# Side-chain choices for an antibody Fv against a Streptomyces DNA-binding protein

How can a binder cover exposed hydrophobic side chains while accommodating the polar and charged groups beside them? That is the problem on this largely helical face of a Streptomyces DNA-binding protein, where valine, leucine and phenylalanine lie among glutamine, arginine and glutamate. The binder is an antibody Fv. Every structure here is predicted, and every binding outcome is inferred from those models rather than measured.

Target sequence: MASQHLRPGHLTAEQTRQVLGITAGALRQLVYRGQLTRSGGTERHPCYAVADVTALVFKRRERKVA

Starting design: VH: QITLKESGPTLVKPTQTLTLTCTFSGFSLSTGGIAVSWIRQPPGKALEWLASIWSRDVKFYNPSLKSRLTVTKDTSKNQVVLTMTNMDPVDTATYYCARKDLLILDYWGQGTLVTVSS VL: DIQMTQSPSSLSTSVGDRVTITCRASQDIGKLLAWYQQKPGKAPKLLIYDASRLQSGVASRFSGSGSGTDFTFTISSLQPEDVATYFCQQLLTLEGTFGQGTKLEIK

Predicted complex (target, then binder):
């Protein structure tokens, strides 16, 4: 994963955690609860779509404002 | 309050390397979910994203420019540095740094015009 | 690469008028779109994200709508301070392609 180009529009688990500002445990919970779904990679090296991460960010911002 | 300011040369010759510094205040890059991004705008043209850097040195580069770009940070100085090699007249633009909070560019610097001319 | 096309490229209208600007994406981007205002000589300011959600502190006369490929930005009653160039940005990919802008002027 780190040694080759990530598919356009996709993030590694570490990149996803940095963008969301969350821990590895919190990311696992989002995935477990179906709030974020793996879009590629492997179980050991999952990838997530930027589109899905952005949508989740927007949903979280809406809840905080409301 | 949250501010960002770009600094560096305003005139660069073709083939030279551009180095720009973003100095910011009112937030820290040690905070998760926060990045500093570099965006440029050629005169009369669309904005173009260049690079972003997060607290744990997670970095993203515009794929079309990746071979020419390097972004680094100094968290203790609240600075992010962009380096762009092999400048060409088509790279003439206003260069901005901006805060990215959960993927949204919510605070921008005033920008600095960089002219690439012999 | 996702292309973002705005129309019109410029318009001139009167204070109090309703202003409508459109943005078209070259592929389906869902609602992953933001609108920015850039006043002359200033940096862009975020107005709207997720196609229709108003950023905190932004005046309620600004609104956005649309999904898929066609998006609309509206100023319900133009104010003098709204003279600016307005940009859309797709948020489907990290590249975040911007539209070319719509320059808004007052008659």
């Amino acid at each position: 994963m780190a040694s080759q180009h990530l598919r356009p529009g996709h993030l590694t688990a570490e990149q996803t955690r940095q963008v969301l500002g969350i821990t590895a445990g919190a990311l696992r919970q989002l995935v477990y609860r179906g709030q974020l779904t793996r879009s590629g990679g492997t179980e050991r090296h999952p990838c997530y779509a930027v589109a899905d991460v952005t949508a989740l960010v927007f949903k979280r911002r809406e809840r905080k404002v409301a | 309050q949250i501010t960002l300011k770009e600094s560096g040369p305003t005139l660069v010759k073709p083939t030279q390397t551009l180095t720009l510094t973003c100095t910011f205040s009112g937030f820290s890059l040690s905070t998760g979910g926060i990045a500093v991004s570099w965006i440029r705008q050629p005169p009369g043209k669309a904005l173009e994203w260049l690079a972003s850097i997060w607290s744990r040195d997670v970095k993203f580069y515009n794929p079309s420019l990746k071979s020419r770009l390097t972004v680094t940070k100094d968290t203790s100085k609240n600075q992010v540095v962009l380096t762009m090699t092999n400048m060409d007249p088509v790279d003439t633009a206003t260069y901005y740094c901006a805060r990215k909070d959960l993927l949204i560019l919510d605070y921008w610097g005033q920008g600095t015009l960089v002219t690439v001319s012999s | 690469d996702i292309q973002m096309t705005q129309s019109p490229s410029s318009l001139s209208t009167s204070v109090g008028d309703r202003v409508t600007i459109t943005c078209r994406a070259s592929q389906d981007i869902g609602k992953l779109l933001a609108w920015y205002q850039q006043k002359p000589g200033k940096a862009p300011k975020l107005l709207i994200y997720d196609a229709s959600r108003l950023q905190s502190g932004v005046a309620s006369r600004f609104s956005g709508s649309g999904s898929g490929t066609d998006f609309t930005f509206t100023i319900s009653s133009l104010q003098p301070e709204d003279v600016a160039t307005y940009f859309c940005q797709q948020l489907l990919t990290l590249e975040g392609t911007f539209g070319q802008g719509t320059k808004l002027e007052i008659k």

Binder residues are marked HC (heavy chain) or LC (light chain), and residues without a prefix belong to the target. Numbering is sequential along each chain and follows no antibody scheme.

In the starting model, HC CDR-H1 and CDR-H2 meet the region from L11 to V19, while CDR-H3 and the light chain cover the helix running from V50 to E62. Each mutant is made from and compared with the current lead, which at first is the starting design.

## 1. HC R56S

The CDR-H2 substitution HC R56S is predicted to be deleterious. Arginine lies against Q18 and forms a backbone hydrogen bond with it, whereas the serine mutant cannot be placed reliably on the target. Serine probably lacks the reach to cover the glutamine. The starting design remains the current lead.

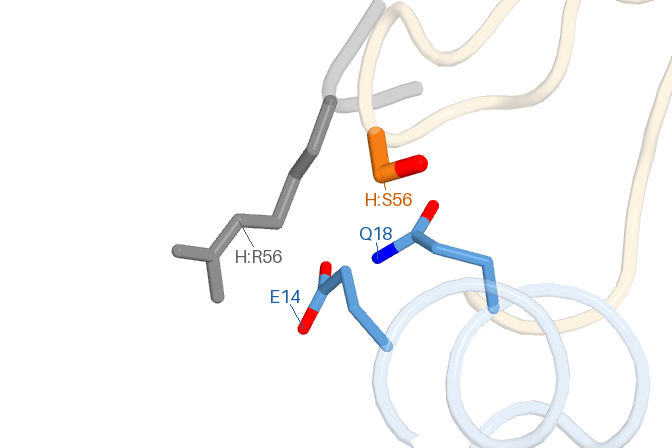
HC R56S near E14 and Q18, overlaid on the earlier pose, with the old side chain gray, the new one orange and target residues blue. Only one of the repeated predictions is pictured each time, with dashes for its possible hydrogen bonds; the discussion ignores those that don't recur across predictions.

## 2. HC V58H

With HC V58H, also in CDR-H2, predicted binding is reduced. Valine rests against Q15 and Q18, about a helical turn apart. The model settles on no clear arrangement for the mutant, but a larger, polar ring plausibly fits this spot less well than a compact aliphatic group. Valine stays.

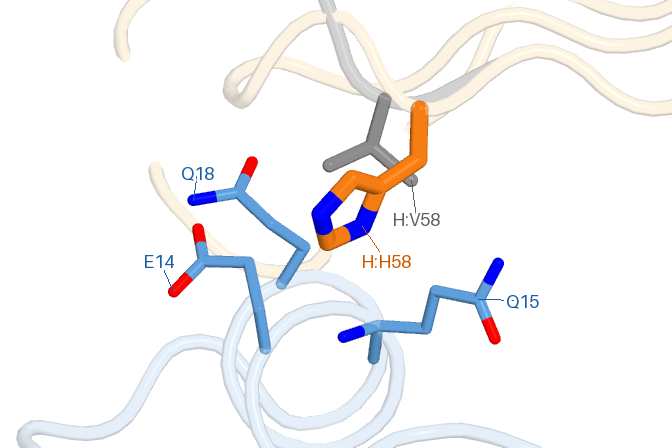
HC V58H overlaid on the earlier pose, beside E14, Q15 and Q18.

## 3. HC G33N and HC V58F

Combining HC G33N in CDR-H1 with HC V58F gives a mutant that ranks worse. In the current lead, the glycine backbone hydrogen-bonds to the backbone of Q18, and the valine contacts Q15 and Q18. Both substitutions add bulk around the same glutamine, so crowding is possible, but the mutant's pose is uncertain and their effects cannot be separated. Neither is kept.

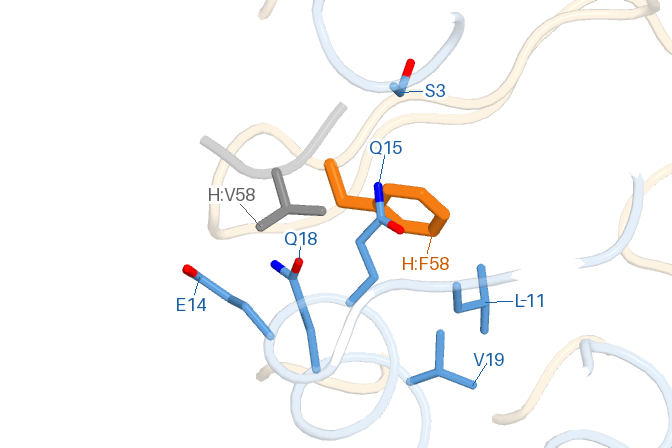
HC V58F with nearby target residues, including L11, Q15, Q18 and V19.

## 4. HC F60K

The modelled interaction gets weaker with HC F60K. This CDR-H2 phenylalanine covers L11, on a target strand, and Q15 in the adjoining helix. No dependable complex emerges with lysine. A flexible chain ending in a charge is probably a poor replacement for a flat, nonpolar ring next to leucine, and phenylalanine is retained.

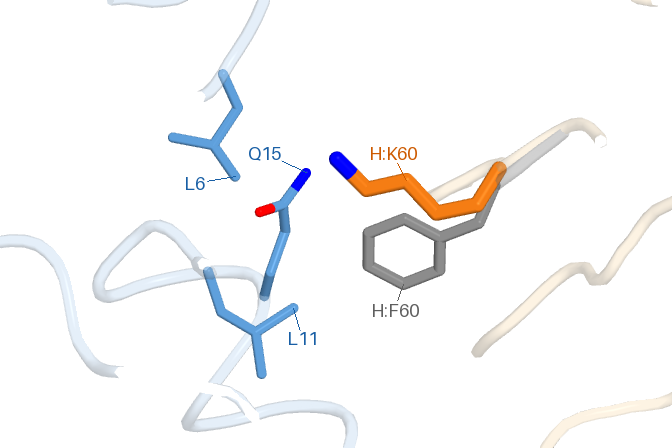
HC F60K superimposed on the earlier pose, with L6, L11 and Q15.

## 5. HC R56K

HC R56K is predicted to be beneficial. Lysine still lies against Q18, although the backbone hydrogen bond seen with arginine is gone, so the contacts do not explain the gain. Together with the serine result, it suggests that a long, flexible, positively charged side chain suits the position. This mutant becomes the current lead.

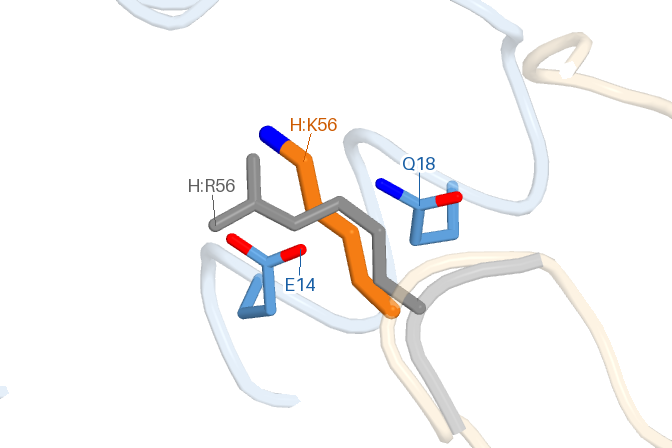
HC R56K beside E14 and Q18.

## 6. LC D50Q

Predicted binding is essentially unchanged by LC D50Q in CDR-L2. In the current lead, aspartate contacts F58 and forms a salt bridge with R61. Glutamine keeps the F58 contact and trades the salt bridge for a hydrogen bond to E62.

Elsewhere, HC L102 gains contact with V57, HC L103 with F58 and LC L94 with V19, while LC L32 loses T54. These changes may roughly cancel. The substitution is not carried forward.

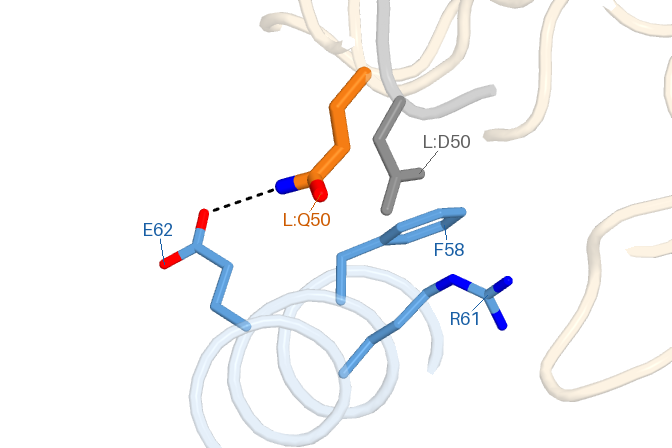
LC D50Q with F58, R61 and E62.

## 7. HC V58A

The HC V58A mutant ranks far worse. Alanine lacks the branched methyl groups that valine presents to Q15 and Q18, and no trustworthy pose is found. Since histidine also fares poorly here, the position appears to need a moderate amount of nonpolar bulk. The current lead keeps its valine.

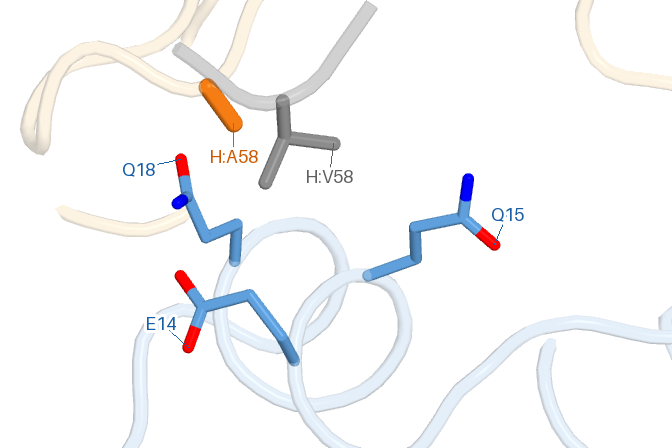
HC V58A next to E14, Q15 and Q18.

## 8. HC K56H

HC K56H is predicted to be strongly deleterious. Lysine leans on Q18, but where histidine would sit is unresolved. Its ring is shorter, stiffer and mostly uncharged at neutral pH, which fits the idea that reach, positive charge or both matter here. Lysine is kept.

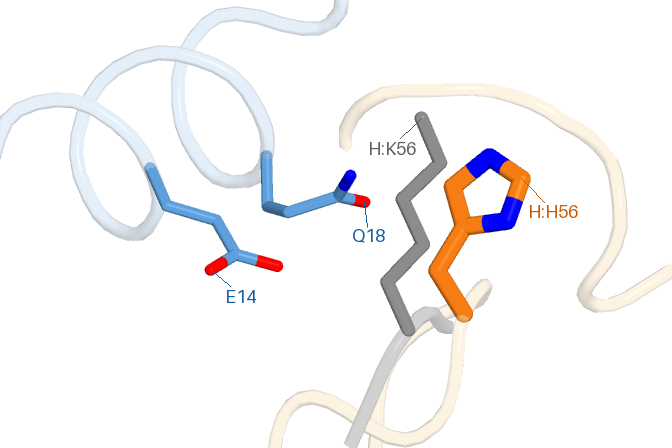
HC K56H near E14 and Q18.

## 9. HC L103H and LC L32K

A mutant carrying HC L103H in CDR-H3 and LC L32K in CDR-L1 is predicted to bind much worse. HC L103 bridges the target's helices by touching V19, T54 and V57, and LC L32 sits against T54 and F58. The mutant has no well-defined binding mode. Burying polar or charged groups on this mostly hydrophobic patch is probably costly, though either substitution could be responsible. Both leucines stay.

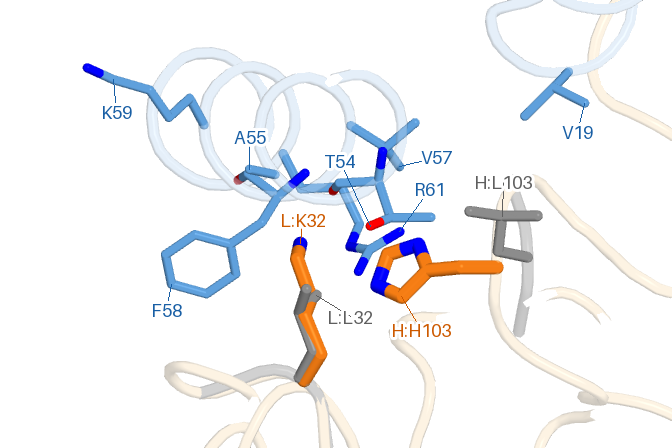
HC L103H and LC L32K overlaid on the earlier pose, among target residues including V19, T54, V57 and F58.

## 10. LC D50F and LC L91T

Pairing LC D50F with LC L91T in CDR-L3 reduces predicted binding. Phenylalanine contacts T54 and F58 but cannot form aspartate's salt bridge to R61. LC L91 only grazes T54, and the threonine replacing it only grazes V50.

The binder also shifts on the target. HC L102 gains V57, and HC L103 and LC L32 reach V50, but HC W54 loses V19, HC V58 loses Q15 and HC F60 loses L11. The loosening of CDR-H2 may outweigh the new contacts. Neither substitution can be singled out, and neither is adopted.

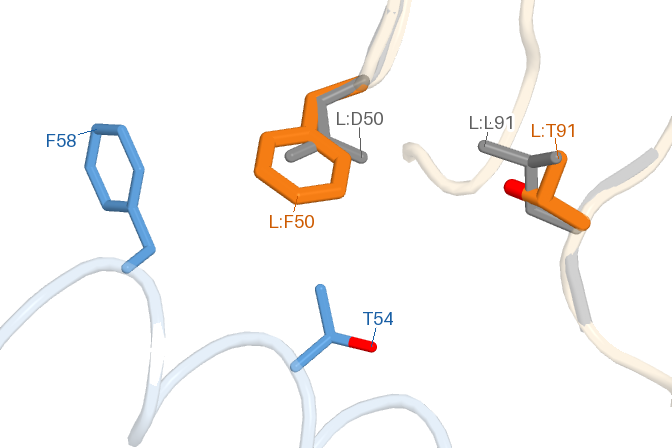
LC D50F and LC L91T with T54 and F58, the old binder overlaid on the new pose.

## 11. HC G33L

With HC G33L, the modelled interaction gets much weaker. Glycine brings the CDR-H1 backbone close enough to hydrogen-bond with the Q18 backbone. The leucine mutant yields no reliable placement, plausibly because its side chain obstructs that close approach. Glycine remains.

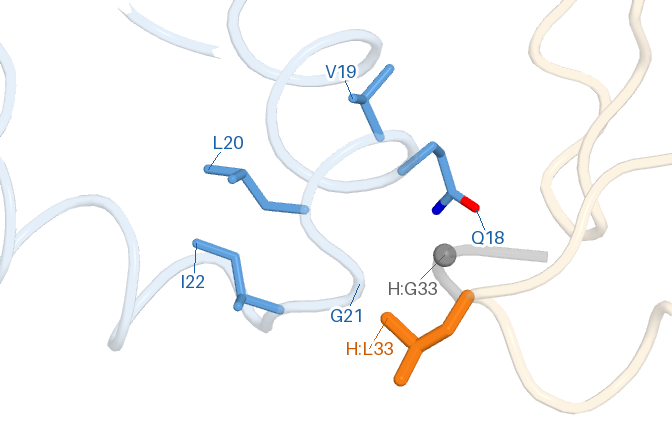
HC G33L superimposed on the earlier pose, beside the stretch from Q18 to I22.

## 12. LC T93V

LC T93V in CDR-L3 ranks worse. Swapping a hydroxyl for a methyl preserves the side chain's shape, and both residues make only marginal contact with V50. Across the interface, HC V58 loses its contact with Q15. The local contacts offer no clear explanation, and the current lead stands.

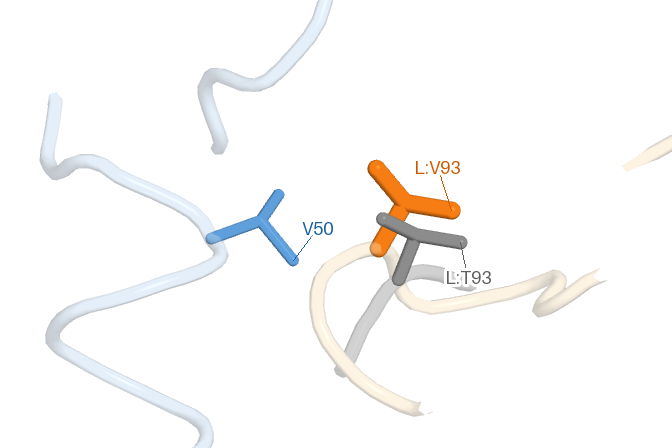
LC T93V next to V50.

## 13. HC G33S

Predicted binding is sharply reduced by HC G33S. The mutant's pose is too uncertain to tell whether the backbone hydrogen bond to Q18 survives. Because small serine fares badly just as leucine does, the site may have no room for any side chain, or the loop may need a backbone conformation that favors glycine. The substitution is dropped.

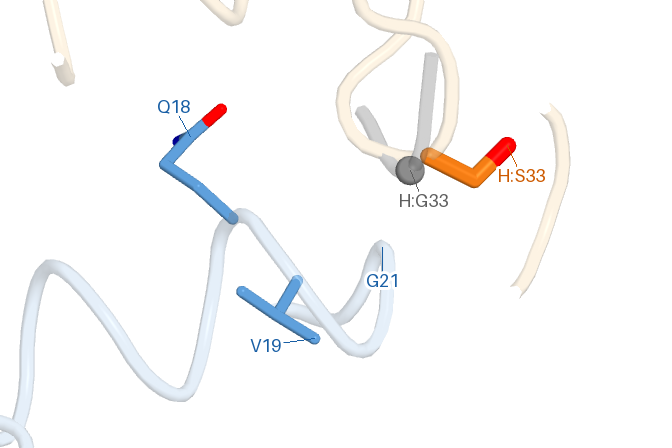
HC G33S overlaid on the earlier pose, with Q18, V19 and G21.

## 14. HC W54Y

The CDR-H2 mutant HC W54Y is predicted to bind better. Tyrosine covers Q18 and V19 as tryptophan does. Nearby, HC F60 gains contact with V19, while HC K56 no longer rests on Q18. The smaller aromatic ring may let the loop settle more closely around V19. This mutant, which also carries HC R56K, becomes the current lead.

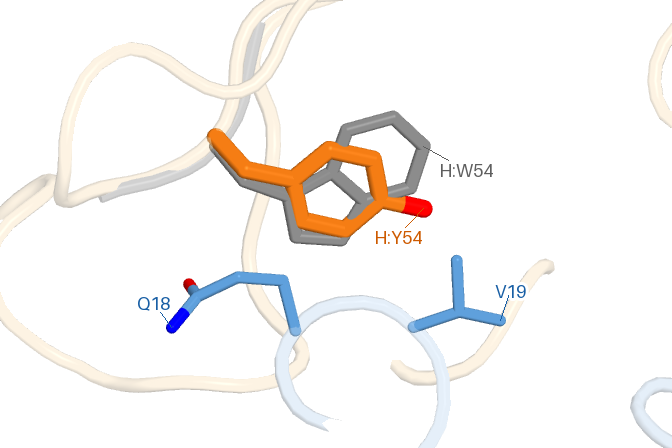
HC W54Y beside Q18 and V19.

## 15. HC S55N and LC D50S

When HC S55N in CDR-H2 is combined with LC D50S, predicted binding is improved. Both positions nevertheless lose direct interactions. HC S55 hydrogen-bonds to Q18, which asparagine merely brushes. LC D50 contacts F58 and pairs with R61, whereas serine only skims F58 and E62.

The gains appear in CDR-H3, where HC D101 forms a backbone hydrogen bond with R61, and HC L103 and HC I104 both meet F58. Meanwhile, HC L102 loses L20 and LC K31 loses F58. The pair may allow CDR-H3 to take over F58 and R61 from the light chain, but neither substitution can be credited alone. Both pass into the current lead.

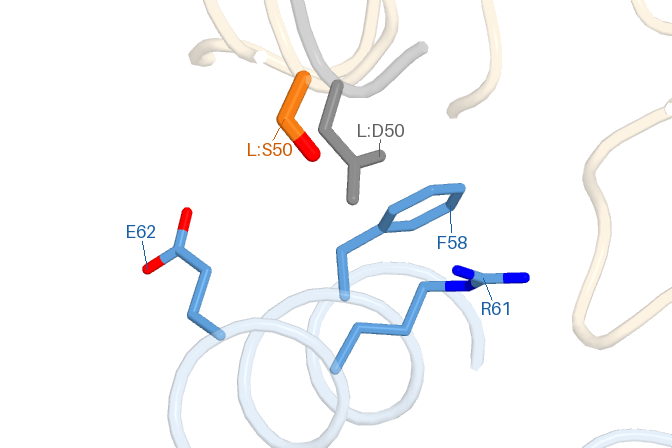
LC D50S with F58, R61 and E62.

## 16. LC L92A

LC L92A in CDR-L3 is predicted to be deleterious. Leucine lies against A51 and makes a backbone hydrogen bond with T54, while alanine offers only a backbone-to-backbone hydrogen bond with A51.

HC L102 regains L20, LC L32 picks up A51 and LC S50 meets F58. However, HC L102 loses a backbone hydrogen bond to R61, and HC L103 loses F58. The larger side chain at LC 92 may help hold an orientation that suits CDR-H3, and it is retained.

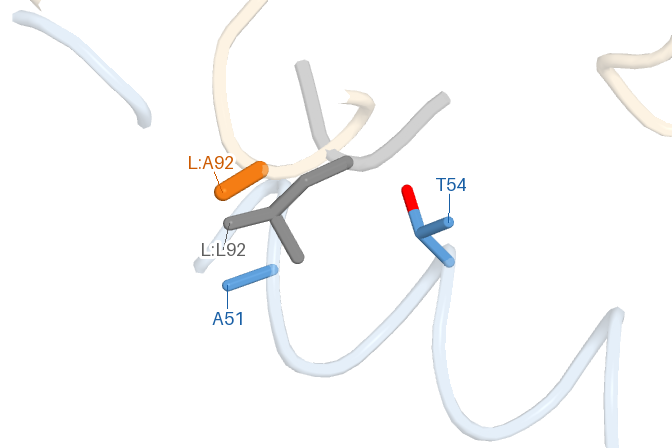
LC L92A near A51 and T54.

## The resulting design

The best design overall is mutant 15, which carries HC W54Y, HC S55N, HC R56K and LC D50S. It ranks far better than the starting design, and its interface is predicted with confidence.

Final design: VH: QITLKESGPTLVKPTQTLTLTCTFSGFSLSTGGIAVSWIRQPPGKALEWLASIYNKDVKFYNPSLKSRLTVTKDTSKNQVVLTMTNMDPVDTATYYCARKDLLILDYWGQGTLVTVSS VL: DIQMTQSPSSLSTSVGDRVTITCRASQDIGKLLAWYQQKPGKAPKLLIYSASRLQSGVASRFSGSGSGTDFTFTISSLQPEDVATYFCQQLLTLEGTFGQGTKLEIK

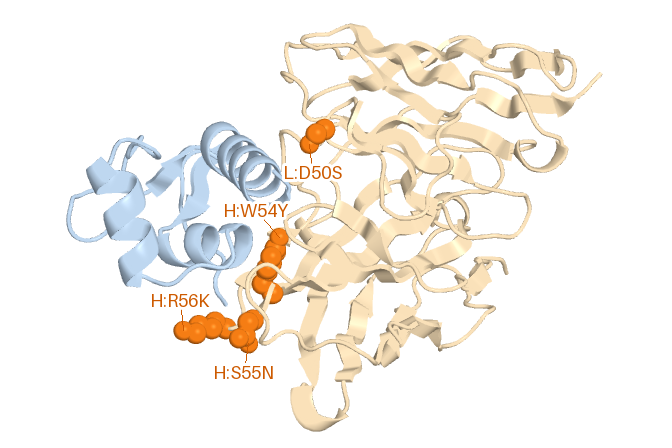
The whole final complex, with the target pale blue, the binder pale orange and the side chains that differ from the start shown as orange spheres.

## What this target wants from a binder

Around Q18 and V19, the predictions favor a close backbone approach flanked by well-sized side chains. That means glycine at HC 33, tyrosine over tryptophan at HC 54, valine at HC 58 against Q15 and Q18, and phenylalanine at HC 60 over L11, Q15 and V19. Lysine is the preferred residue among those tried at HC 56, although it is not among the final contacts.

Along the helix bearing F58, they favor aliphatic coverage from HC L103, HC I104, LC L32, LC L91 and LC L92, with R61 held by backbone hydrogen bonds from HC D101 and HC L102. A salt bridge from LC 50 appears dispensable, and serine there is favored in combination with asparagine at HC 55.

The predictions argue against adding a side chain at HC 33, shrinking or enlarging HC V58, and placing serine or histidine at HC 56. They also disfavor lysine at HC 60, alanine at LC 92, valine at LC 93, and the joint replacement of HC L103 and LC L32 with polar residues. Extra contact along the F58 helix seems unlikely to pay if it pulls CDR-H2 away from L11, Q15 and V19.